# Editing an Antibody Against UPF0102 Protein GH141_04730

The target was UPF0102 protein GH141_04730, a bacterial protein.

Target sequence: MNRKSLGRRGEEIAQRFLKKQGYRILARNFHTRWGELDIVAQDGAEVVFVEVKTRTSSDFVRPEEAVNFKKQDHLRKAAEIWLAKNYSLEPPPCRFDVVAVIIKKDNEPEIEHLRDAFQ

Starting antibody, heavy and light variable domains: VH: QVQLQQSGAELMKPGASVKISCKATGYTFTNYIIAWVKQRPGHGLEWIGEIDPSNGDTNYNEKFKGKATFTADTSSNTAYMQLSSLTSEDSAVYYCARHHKFIYVLAYWGQGTTLTVSS VL: DIQMTQTTSSLSASLGDRVTISCRASQDLDILFNWYQQKPDGTVKLLIYYADNLVSGVPSRFSGSGSGTDYSLTISNLEQEDIATYFCQQTLSYPRTFGGGTKLEIK

Computed backbone of the complex, before any changes:
């Protein structure tokens, strides 16, 4: 499975996971010149910007840092643009989450959901 | 109706400290950021920095580090700015203003607090 | 820090005129740019957010334009109440810097 199909599958898995947790999906792959929002979801009264990280068991060995500072900055700008297009100056409360998906050969995907991963 | 009510004018001597308050009404205080802005007579607006009342996180303009200190009291819905080691250059009108955590537009402003520092 | 430059510090115009106030950023802001009005009594209000979005209740004779590094505020059909100082601001990066202001007066 190439990286594009792996990433797409990981996003589909993350979306289904979030729906099962009671989230409503508002947008996927929202592109801006500063960056892309993988999933925008609603968790009750909150809008949640979700970064999806996908890997296979063969990739799992490498611990990776949380979303690095430059990526966080780009995601904040993309989030602001999404909010500007979907709300006026009074959007609901927001947060950033990370969903890590490990795709396994013969088992269900392993999912780690980091709520409020950065601000 | 969102309102930011600031404390009254202050007359201070060089070397003293002063604490300016900004009382918020008409919204959930911990859902929004309070920013502080300085305007000297005949000068433009200067962004001093901001505080997130929900967790006390601050961001200061480097120019004002060591001069300004922000606090917030969630029990009284009041933000404070303390200015230390006052000089004549601190004579200005100081504003508080509110923005959303993810939308950095200063949509609501306090009425301003005039600080005069005289020897 | 991102520098915001309003080259014109003071501007005089007649009632009914069309007035344009300019602001330039030292780097590309996309649209993360706002206009504020400060009345002579010191009251500050947001006029326009994200370059061209007019705040509800602001008269339609106000408009904003621009992107990247160059932005403009236009007042068509100037009225007495428009006497104020106008400030631009960038919100792309900390510190969230303002322009030096343009004081508008009626001849």
């Amino acid at each position: 499975m190439n990286r594009k199909s792996l990433g797409r599958r990981g996003e589909e898995i993350a979306q289904r996971f979030l729906k099962k947790q009671g989230y409503r999906i508002l947008a996927r792959n929202f592109h801006t010149r500063w960056g892309e929002l993988d999933i925008v979801a609603q968790d009750g009264a909150e809008v949640v910007f979700v970064e999806v990280k996908t890997r296979t068991s063969s990739d799992f060995v490498r611990p990776e840092e949380a979303v690095n500072f430059k990526k966080q900055d780009h995601l904040r700008k993309a989030a602001e643009i999404w909010l500007a297009k979907n709300y006026s100056l009074e959007p609901p409360p927001c947060r950033f989450d990370v969903v890590a998906v490990i795709i396994k050969k013969d088992n269900e995907p392993e999912i780690e959901h980091l709520r409020d991963a950065f601000q | 109706q969102v309102q930011l009510q600031q404390s009254g004018a202050e007359l201070m001597k060089p070397g003293a400290s002063v604490k300016i308050s900004c009382k918020a009404t008409g919204y959930t205080f911990t859902n929004y950021i309070i920013a502080w802005v300085k305007q000297r007579p005949g000068h433009g607006l200067e962004w001093i920095g901001e505080i997130d009342p929900s967790n006390g996180d601050t961001n200061y303009n480097e120019k004002f580090k060591g001069k300004a200190t922000f606090t917030a009291d969630t029990s009284s819905n009041t933000a404070y700015m303390q200015l230390s080691s006052l000089t004549s250059e601190d004579s200005a009108v100081y504003y508080c203003a509110r923005h959303h955590k993810f939308i950095y537009v200063l949509a609501y402003w306090g009425q301003g607090t005039t600080l005069t520092v005289s020897s | 820090d991102i520098q915001m430059t309003q080259t014109t510090s003071s501007l005089s115009a007649s009632l009914g005129d069309r007035v344009t106030i300019s602001c330039r950023a030292s780097q590309d802001l996309d649209i993360l740019f706002n206009w504020y009005q400060q009345k002579p009594d010191g009251t500050v209000k947001l006029l326009i957010y994200y370059a061209d979005n007019l705040v509800s209740g602001v008269p339609s004779r106000f408009s904003g334009s621009g992107s990247g590094t160059d932005y403009s505020l236009t007042i068509s059909n100037l009225e007495q109440e428009d006497i104020a100082t106008y400030f631009c601001q960038q919100t792309l990066s900390y510190p969230r810097t303002f322009g030096g202001g343009t004081k508008l007066e009626i001849k």

Nothing here was tested in the laboratory: the structures and every effect on binding are a model's predictions.

## Heavy F102Q

Each candidate carried one edit to the baseline, the best design so far, and residues were numbered sequentially along each chain. The first edit fell in CDR-H3, where heavy F102 lay against the target's F49, L83, C94 and F96, a largely greasy patch. F102Q replaced the aromatic ring with a polar, uncharged side chain.

Seemingly, the F102Q variant's predicted affinity for the target was about the same as the baseline's, so the baseline stayed as it was. In the model, Q102 still touched L83, C94 and F96 but no longer F49. Glutamine's carbon chain can lie against greasy neighbors, which may be why the swap was tolerated.

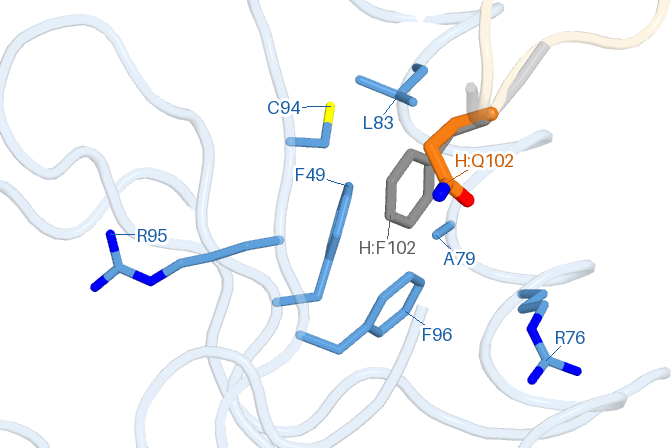
Close-up of heavy F102Q, with the old side chain in gray, the new one in orange, and target residues including F49, L83, C94 and F96 in blue. Only one of the repeated predictions is pictured each time, with dashes for its possible hydrogen bonds; only those that persist from model to model count as bonds in the text.

## Light L92D

Light L92, in CDR-L3, rested on the target's W34 and K77. L92D exchanged a greasy side chain for a negatively charged one, close to two positive target residues, R33 and K77.

Owing to L92D, the complex was predicted to weaken, and the edit was not kept. Yet the model showed new contacts: D92 formed salt bridges with R33 and K77, and its backbone hydrogen-bonded to K77. Nearby, light I31 now met I81 and light L32 met W34. The likely cost was the loss of leucine's greasy surface beside W34, which the added charge pairs apparently did not repay.

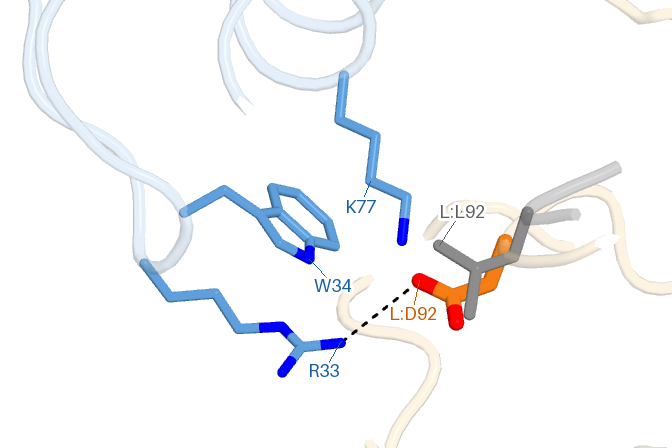
Close-up of light L92D, with the target's R33, W34 and K77.

## Heavy N31S

Heavy N31 sat in CDR-H1 and had no steady contact with the target. N31S put a smaller polar side chain in its place.

If one had to sum up N31S in a word, the prediction would be neutral; the baseline was unchanged. S31 made no steady contact either, so one polar residue had replaced another where neither appeared to do any work.

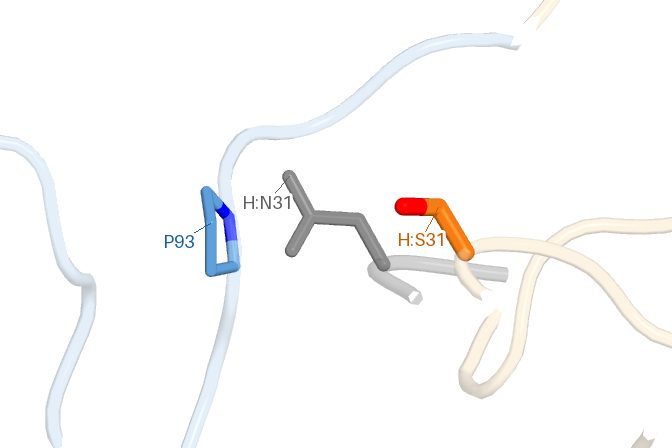
Close-up of heavy N31S, with the target's P93.

## Heavy V105K

Heavy V105, near the end of the CDR-H3 contact region, was a compact greasy residue set against the target's L89. V105K introduced a long side chain with a positive charge.

Seemingly, the V105K variant's affinity was far lower than the baseline's, by prediction, and the edit was dropped. The model could not place the complex with confidence, so K105's contacts cannot be read. A plausible reason is that lysine's charge was poorly suited to a spot facing leucine.

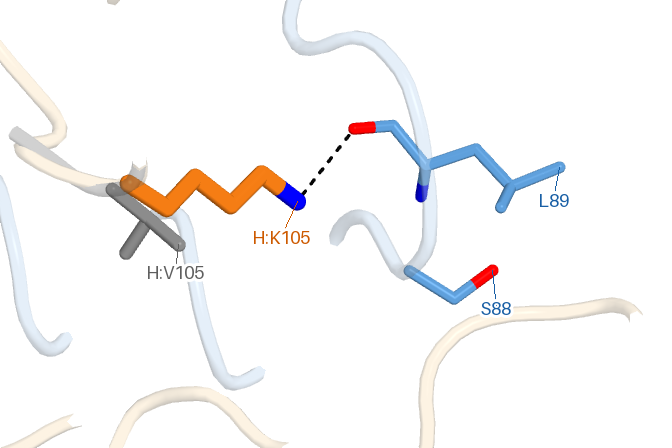
Close-up of heavy V105K, with the target's S88 and L89.

## Heavy A107S

Heavy A107, also in CDR-H3, made only marginal contact with the target's L89. A107S added a single hydroxyl group.

With A107S, the complex was predicted to hold as before, and the baseline stood. S107 grazed L89 and E90 without settling firmly on either. So small a change at the fringe of the interface probably had little to act on.

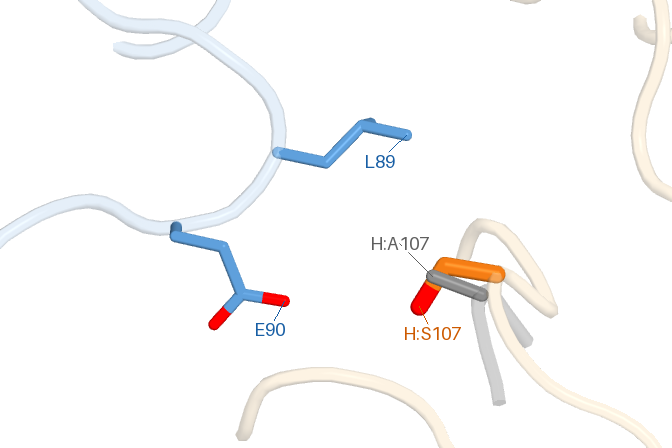
Close-up of heavy A107S, with the target's L89 and E90.

## Heavy I103Q

Heavy I103, in the middle of CDR-H3, pressed against the target's L83 and P91. I103Q replaced a branched, greasy side chain with a longer, unbranched polar one.

In a word, the computed verdict on I103Q was better, and by a large margin. The edit was carried forward, making Q103 part of the new baseline. Q103's side chain hydrogen-bonded to the backbone of S88 and E90 and lay against L89 and P91. Elsewhere, heavy H100 gained a hydrogen bond to the backbone of P91, while light Y49 gained one to the backbone of L89 and touched S88. The longer, unbranched shape may have suited this loop; the hydrogen bonds may also have helped, but this candidate alone could not separate the two.

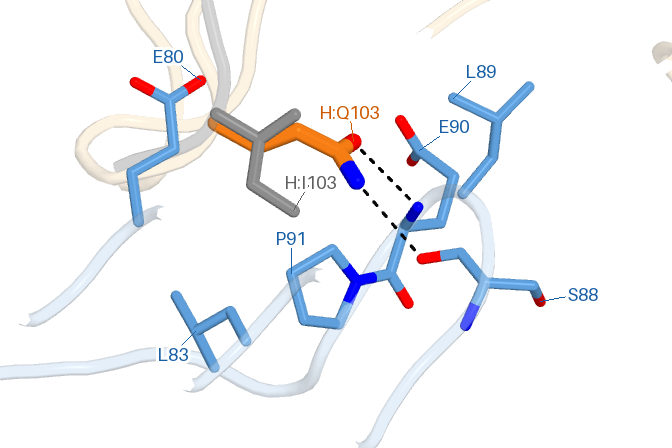
Close-up of heavy I103Q, with target residues including L83, S88, L89, E90 and P91.

## Heavy R98I

Heavy R98, in CDR-H3, formed a salt bridge with the target's E90. R98I removed the positive charge and left a greasy side chain.

Seemingly, the R98I variant's affinity was lower than the baseline's, according to the model, and R98 was retained. I98 had no steady contact with the target. Heavy Y32 also lost its hydrogen bond to E90, heavy H100 its contact with C94, and heavy F102 its contact with F49. The simplest inference is that E90 was left without its charged partner.

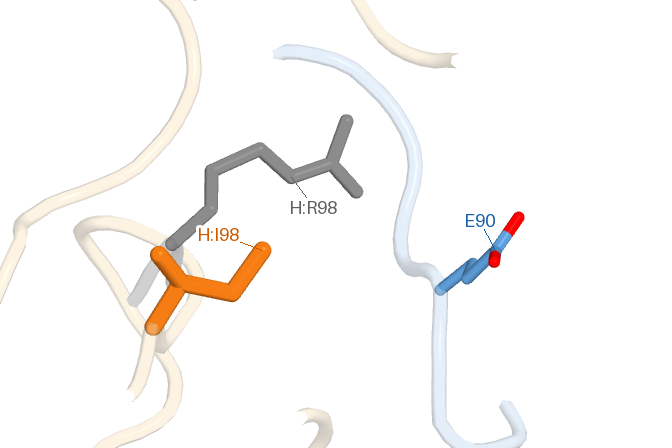
Close-up of heavy R98I, with the target's E90.

## Light Y50F

Light Y50, in CDR-L2, hydrogen-bonded to the target's E80 and lay against E80 and A84. Y50F kept the aromatic ring and removed only the hydroxyl group.

Owing to Y50F, the complex was predicted to weaken greatly, and Y50 stayed in the baseline. F50 still touched A84 but had lost E80 altogether. On the heavy chain, F102 lost F49 and R95, and Q103 lost its hydrogen bond to the backbone of E90. Because the ring was preserved, the missing hydroxyl, and with it the polar link to E80, is the likeliest cause.

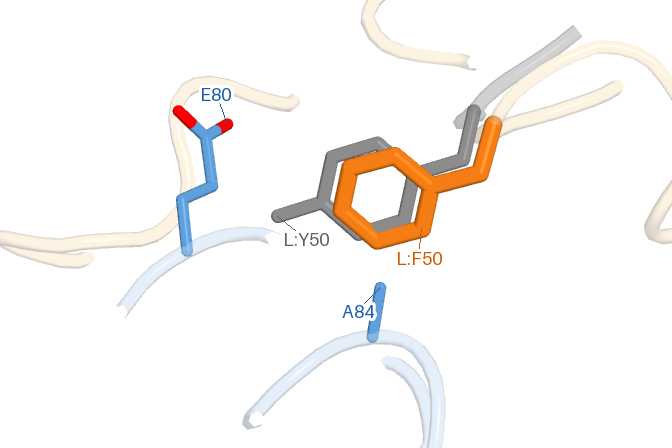
Close-up of light Y50F, with the target's E80 and A84.

## Light Y49H

Light Y49, a framework residue, touched the target's S88 and L89 and hydrogen-bonded to the backbone of L89. Y49H put a smaller, more polar ring there.

Summed up in a word, Y49H was predicted to be worse, and it was not adopted. H49 still touched S88 and L89, but without the hydrogen bond. Heavy Q103 also lost its hydrogen bond to the backbone of S88 and its contact with L89, and heavy F102 lost F49. The smaller ring may have supported this loop less well.

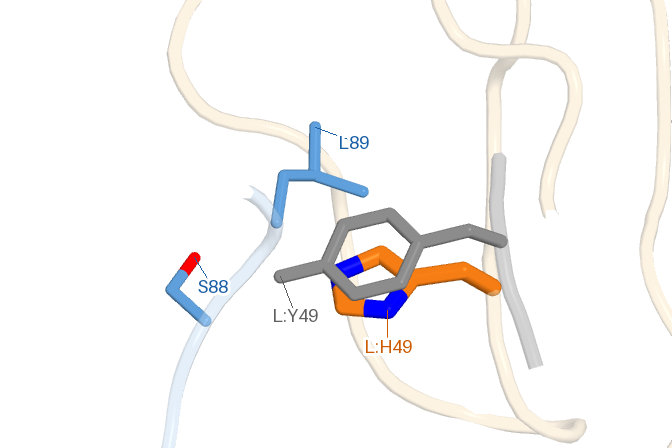
Close-up of light Y49H, with the target's S88 and L89.

## Light L32F

Light L32, in CDR-L1, lay against the target's E80 and I81. L32F exchanged one greasy side chain for a larger, aromatic one.

Seemingly, the L32F variant's affinity was higher than the baseline's, again by prediction. The edit was carried forward, so the new baseline held both heavy Q103 and light F32. F32 kept E80 and I81 and added K77, while light D30 gained contact with R33 and a hydrogen bond to W34. The ring's broader surface probably helped.

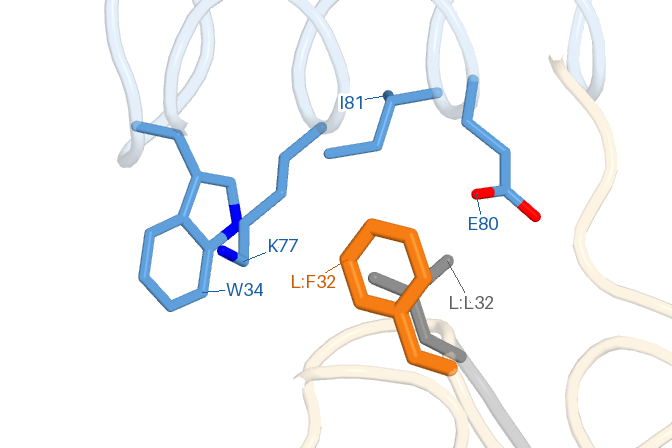
Close-up of light L32F, with the target's W34, K77, E80 and I81.

## Heavy N55S

Heavy N55, in CDR-H2, had hydrogen-bonded to the target's Q119 in the starting model, but in the current baseline it made only slight contact there. N55S shortened the polar side chain.

Under N55S, the complex was expected to stay about as strong as before, and the baseline was kept. S55 had no steady contact with the target. The contact it gave up was already weak, which fits the result.

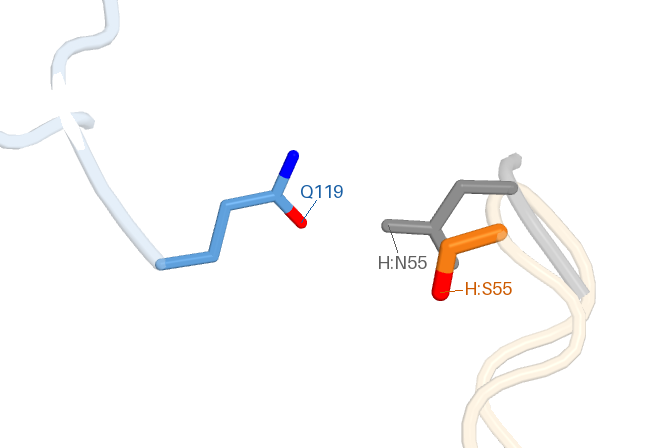
Close-up of heavy N55S, with the target's Q119.

## Light V55A

Light V55, in CDR-L2, touched the target's L89. V55A trimmed this greasy side chain to a single methyl group.

The one-word summary of V55A, as modelled, was neutral, and the baseline did not change. A55 had no steady contact, and light Y49 lost its contact with S88. Other residues still covered L89, which may explain why the loss cost so little.

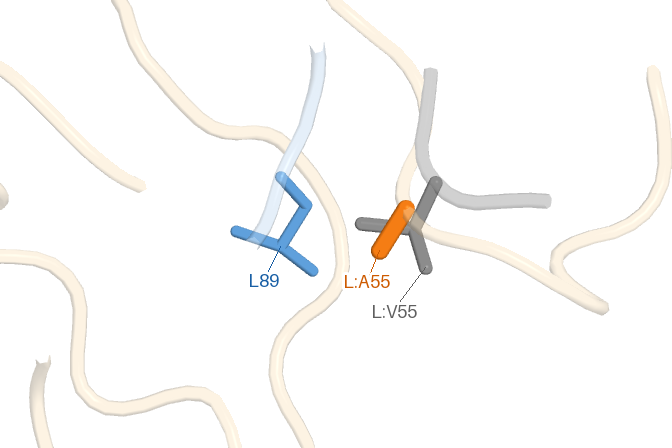
Close-up of light V55A, with the target's L89.

## Heavy Q103M

This edit returned to CDR-H3, where Q103 hydrogen-bonded to the backbone of the target's S88 and E90 and lay against L89 and P91. Q103M kept a long, unbranched side chain but made it greasy.

Seemingly, the Q103M variant's predicted affinity was about the same as the baseline's, and Q103 was kept. M103 touched L83 and P91 and made neither hydrogen bond. Heavy Y32 lost its contact with E90, heavy H100 its hydrogen bond to the backbone of P91, and light Y49 its contact with S88. Q103's hydrogen bonds therefore seem not to be essential; the long, unbranched shape shared by glutamine and methionine may matter more.

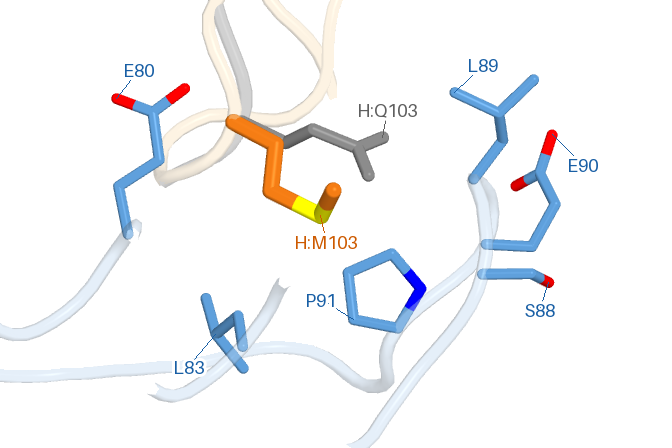
Close-up of heavy Q103M, with target residues including L83, S88, L89, E90 and P91.

## Heavy Y32R

Heavy Y32, in CDR-H1, hydrogen-bonded to the target's E90 and lay against it. Y32R replaced the aromatic ring with a long, positively charged side chain.

Owing to Y32R, the complex was predicted to become far weaker, and Y32 was retained. R32 did form a salt bridge with E90, but heavy F102 lost F49 and heavy V105 lost L89. Heavy R98 already supplied a positive charge to E90, so a second one may have been poor payment for the lost ring.

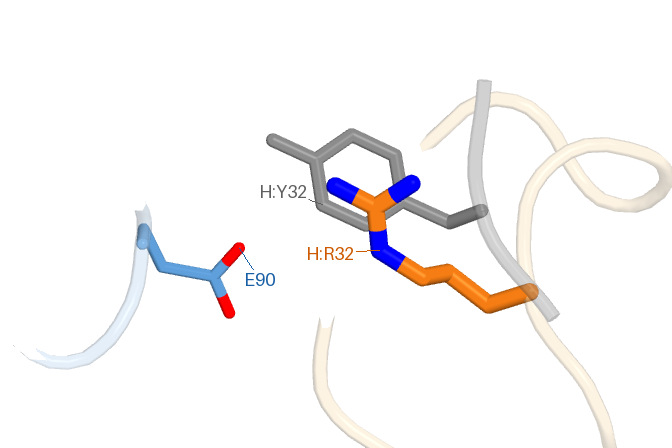
Close-up of heavy Y32R, with the target's E90.

## Light D52S

Light D52, in CDR-L2, had no steady contact with the target. D52S removed its negative charge and left a small polar side chain.

In a word, D52S was predicted to be neutral, and the baseline stood. S52 made no steady contact either, so the charge at this position seemed to matter little.

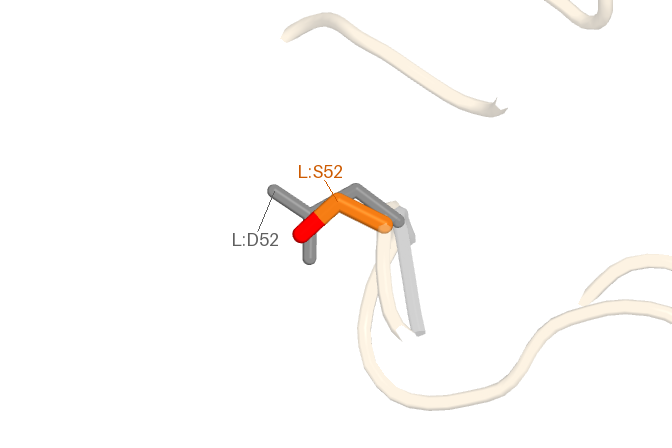
Close-up of light D52S, where no target residue was close enough to be drawn.

## The best design

The overall best was the starting antibody with two edits, heavy I103Q and light L32F. It was predicted to bind far better than the start, with the larger step coming from I103Q.

Final antibody, heavy and light variable domains: VH: QVQLQQSGAELMKPGASVKISCKATGYTFTNYIIAWVKQRPGHGLEWIGEIDPSNGDTNYNEKFKGKATFTADTSSNTAYMQLSSLTSEDSAVYYCARHHKFQYVLAYWGQGTTLTVSS VL: DIQMTQTTSSLSASLGDRVTISCRASQDLDIFFNWYQQKPDGTVKLLIYYADNLVSGVPSRFSGSGSGTDYSLTISNLEQEDIATYFCQQTLSYPRTFGGGTKLEIK

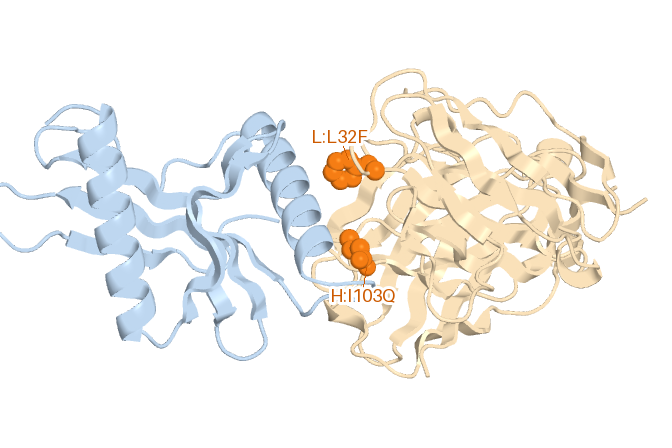
The whole final complex, with the target in pale blue, the binder in pale orange, and the side chains that differ from the start as orange spheres.

## What this target wants from a binder

The predictions favored meeting the target's two acidic residues with different partners. For E80, they favored a tyrosine at light 50, hydroxyl included. For E90, they favored an arginine at heavy 98 beside a tyrosine at heavy 32; arginine at 32 was no substitute.

Around S88, L89 and P91, they favored a long, unbranched side chain at heavy 103, where glutamine and methionine ranked alike and glutamine ranked far above isoleucine. They also favored tyrosine over histidine at light 49, and a compact greasy residue at heavy 105, where lysine was strongly disfavored.

Near W34, K77 and I81, they favored greasy surface: phenylalanine over leucine at light 32, and leucine over aspartate at light 92, even though aspartate gained salt bridges. New charge pairs did not guarantee a better prediction.

Heavy 31, 55 and 107 and light 52 and 55 tolerated the small changes tried. Heavy 102 accepted glutamine, but only in the starting design, before the two kept edits. Most positions saw a single substitution, so these preferences are best read as leads to test.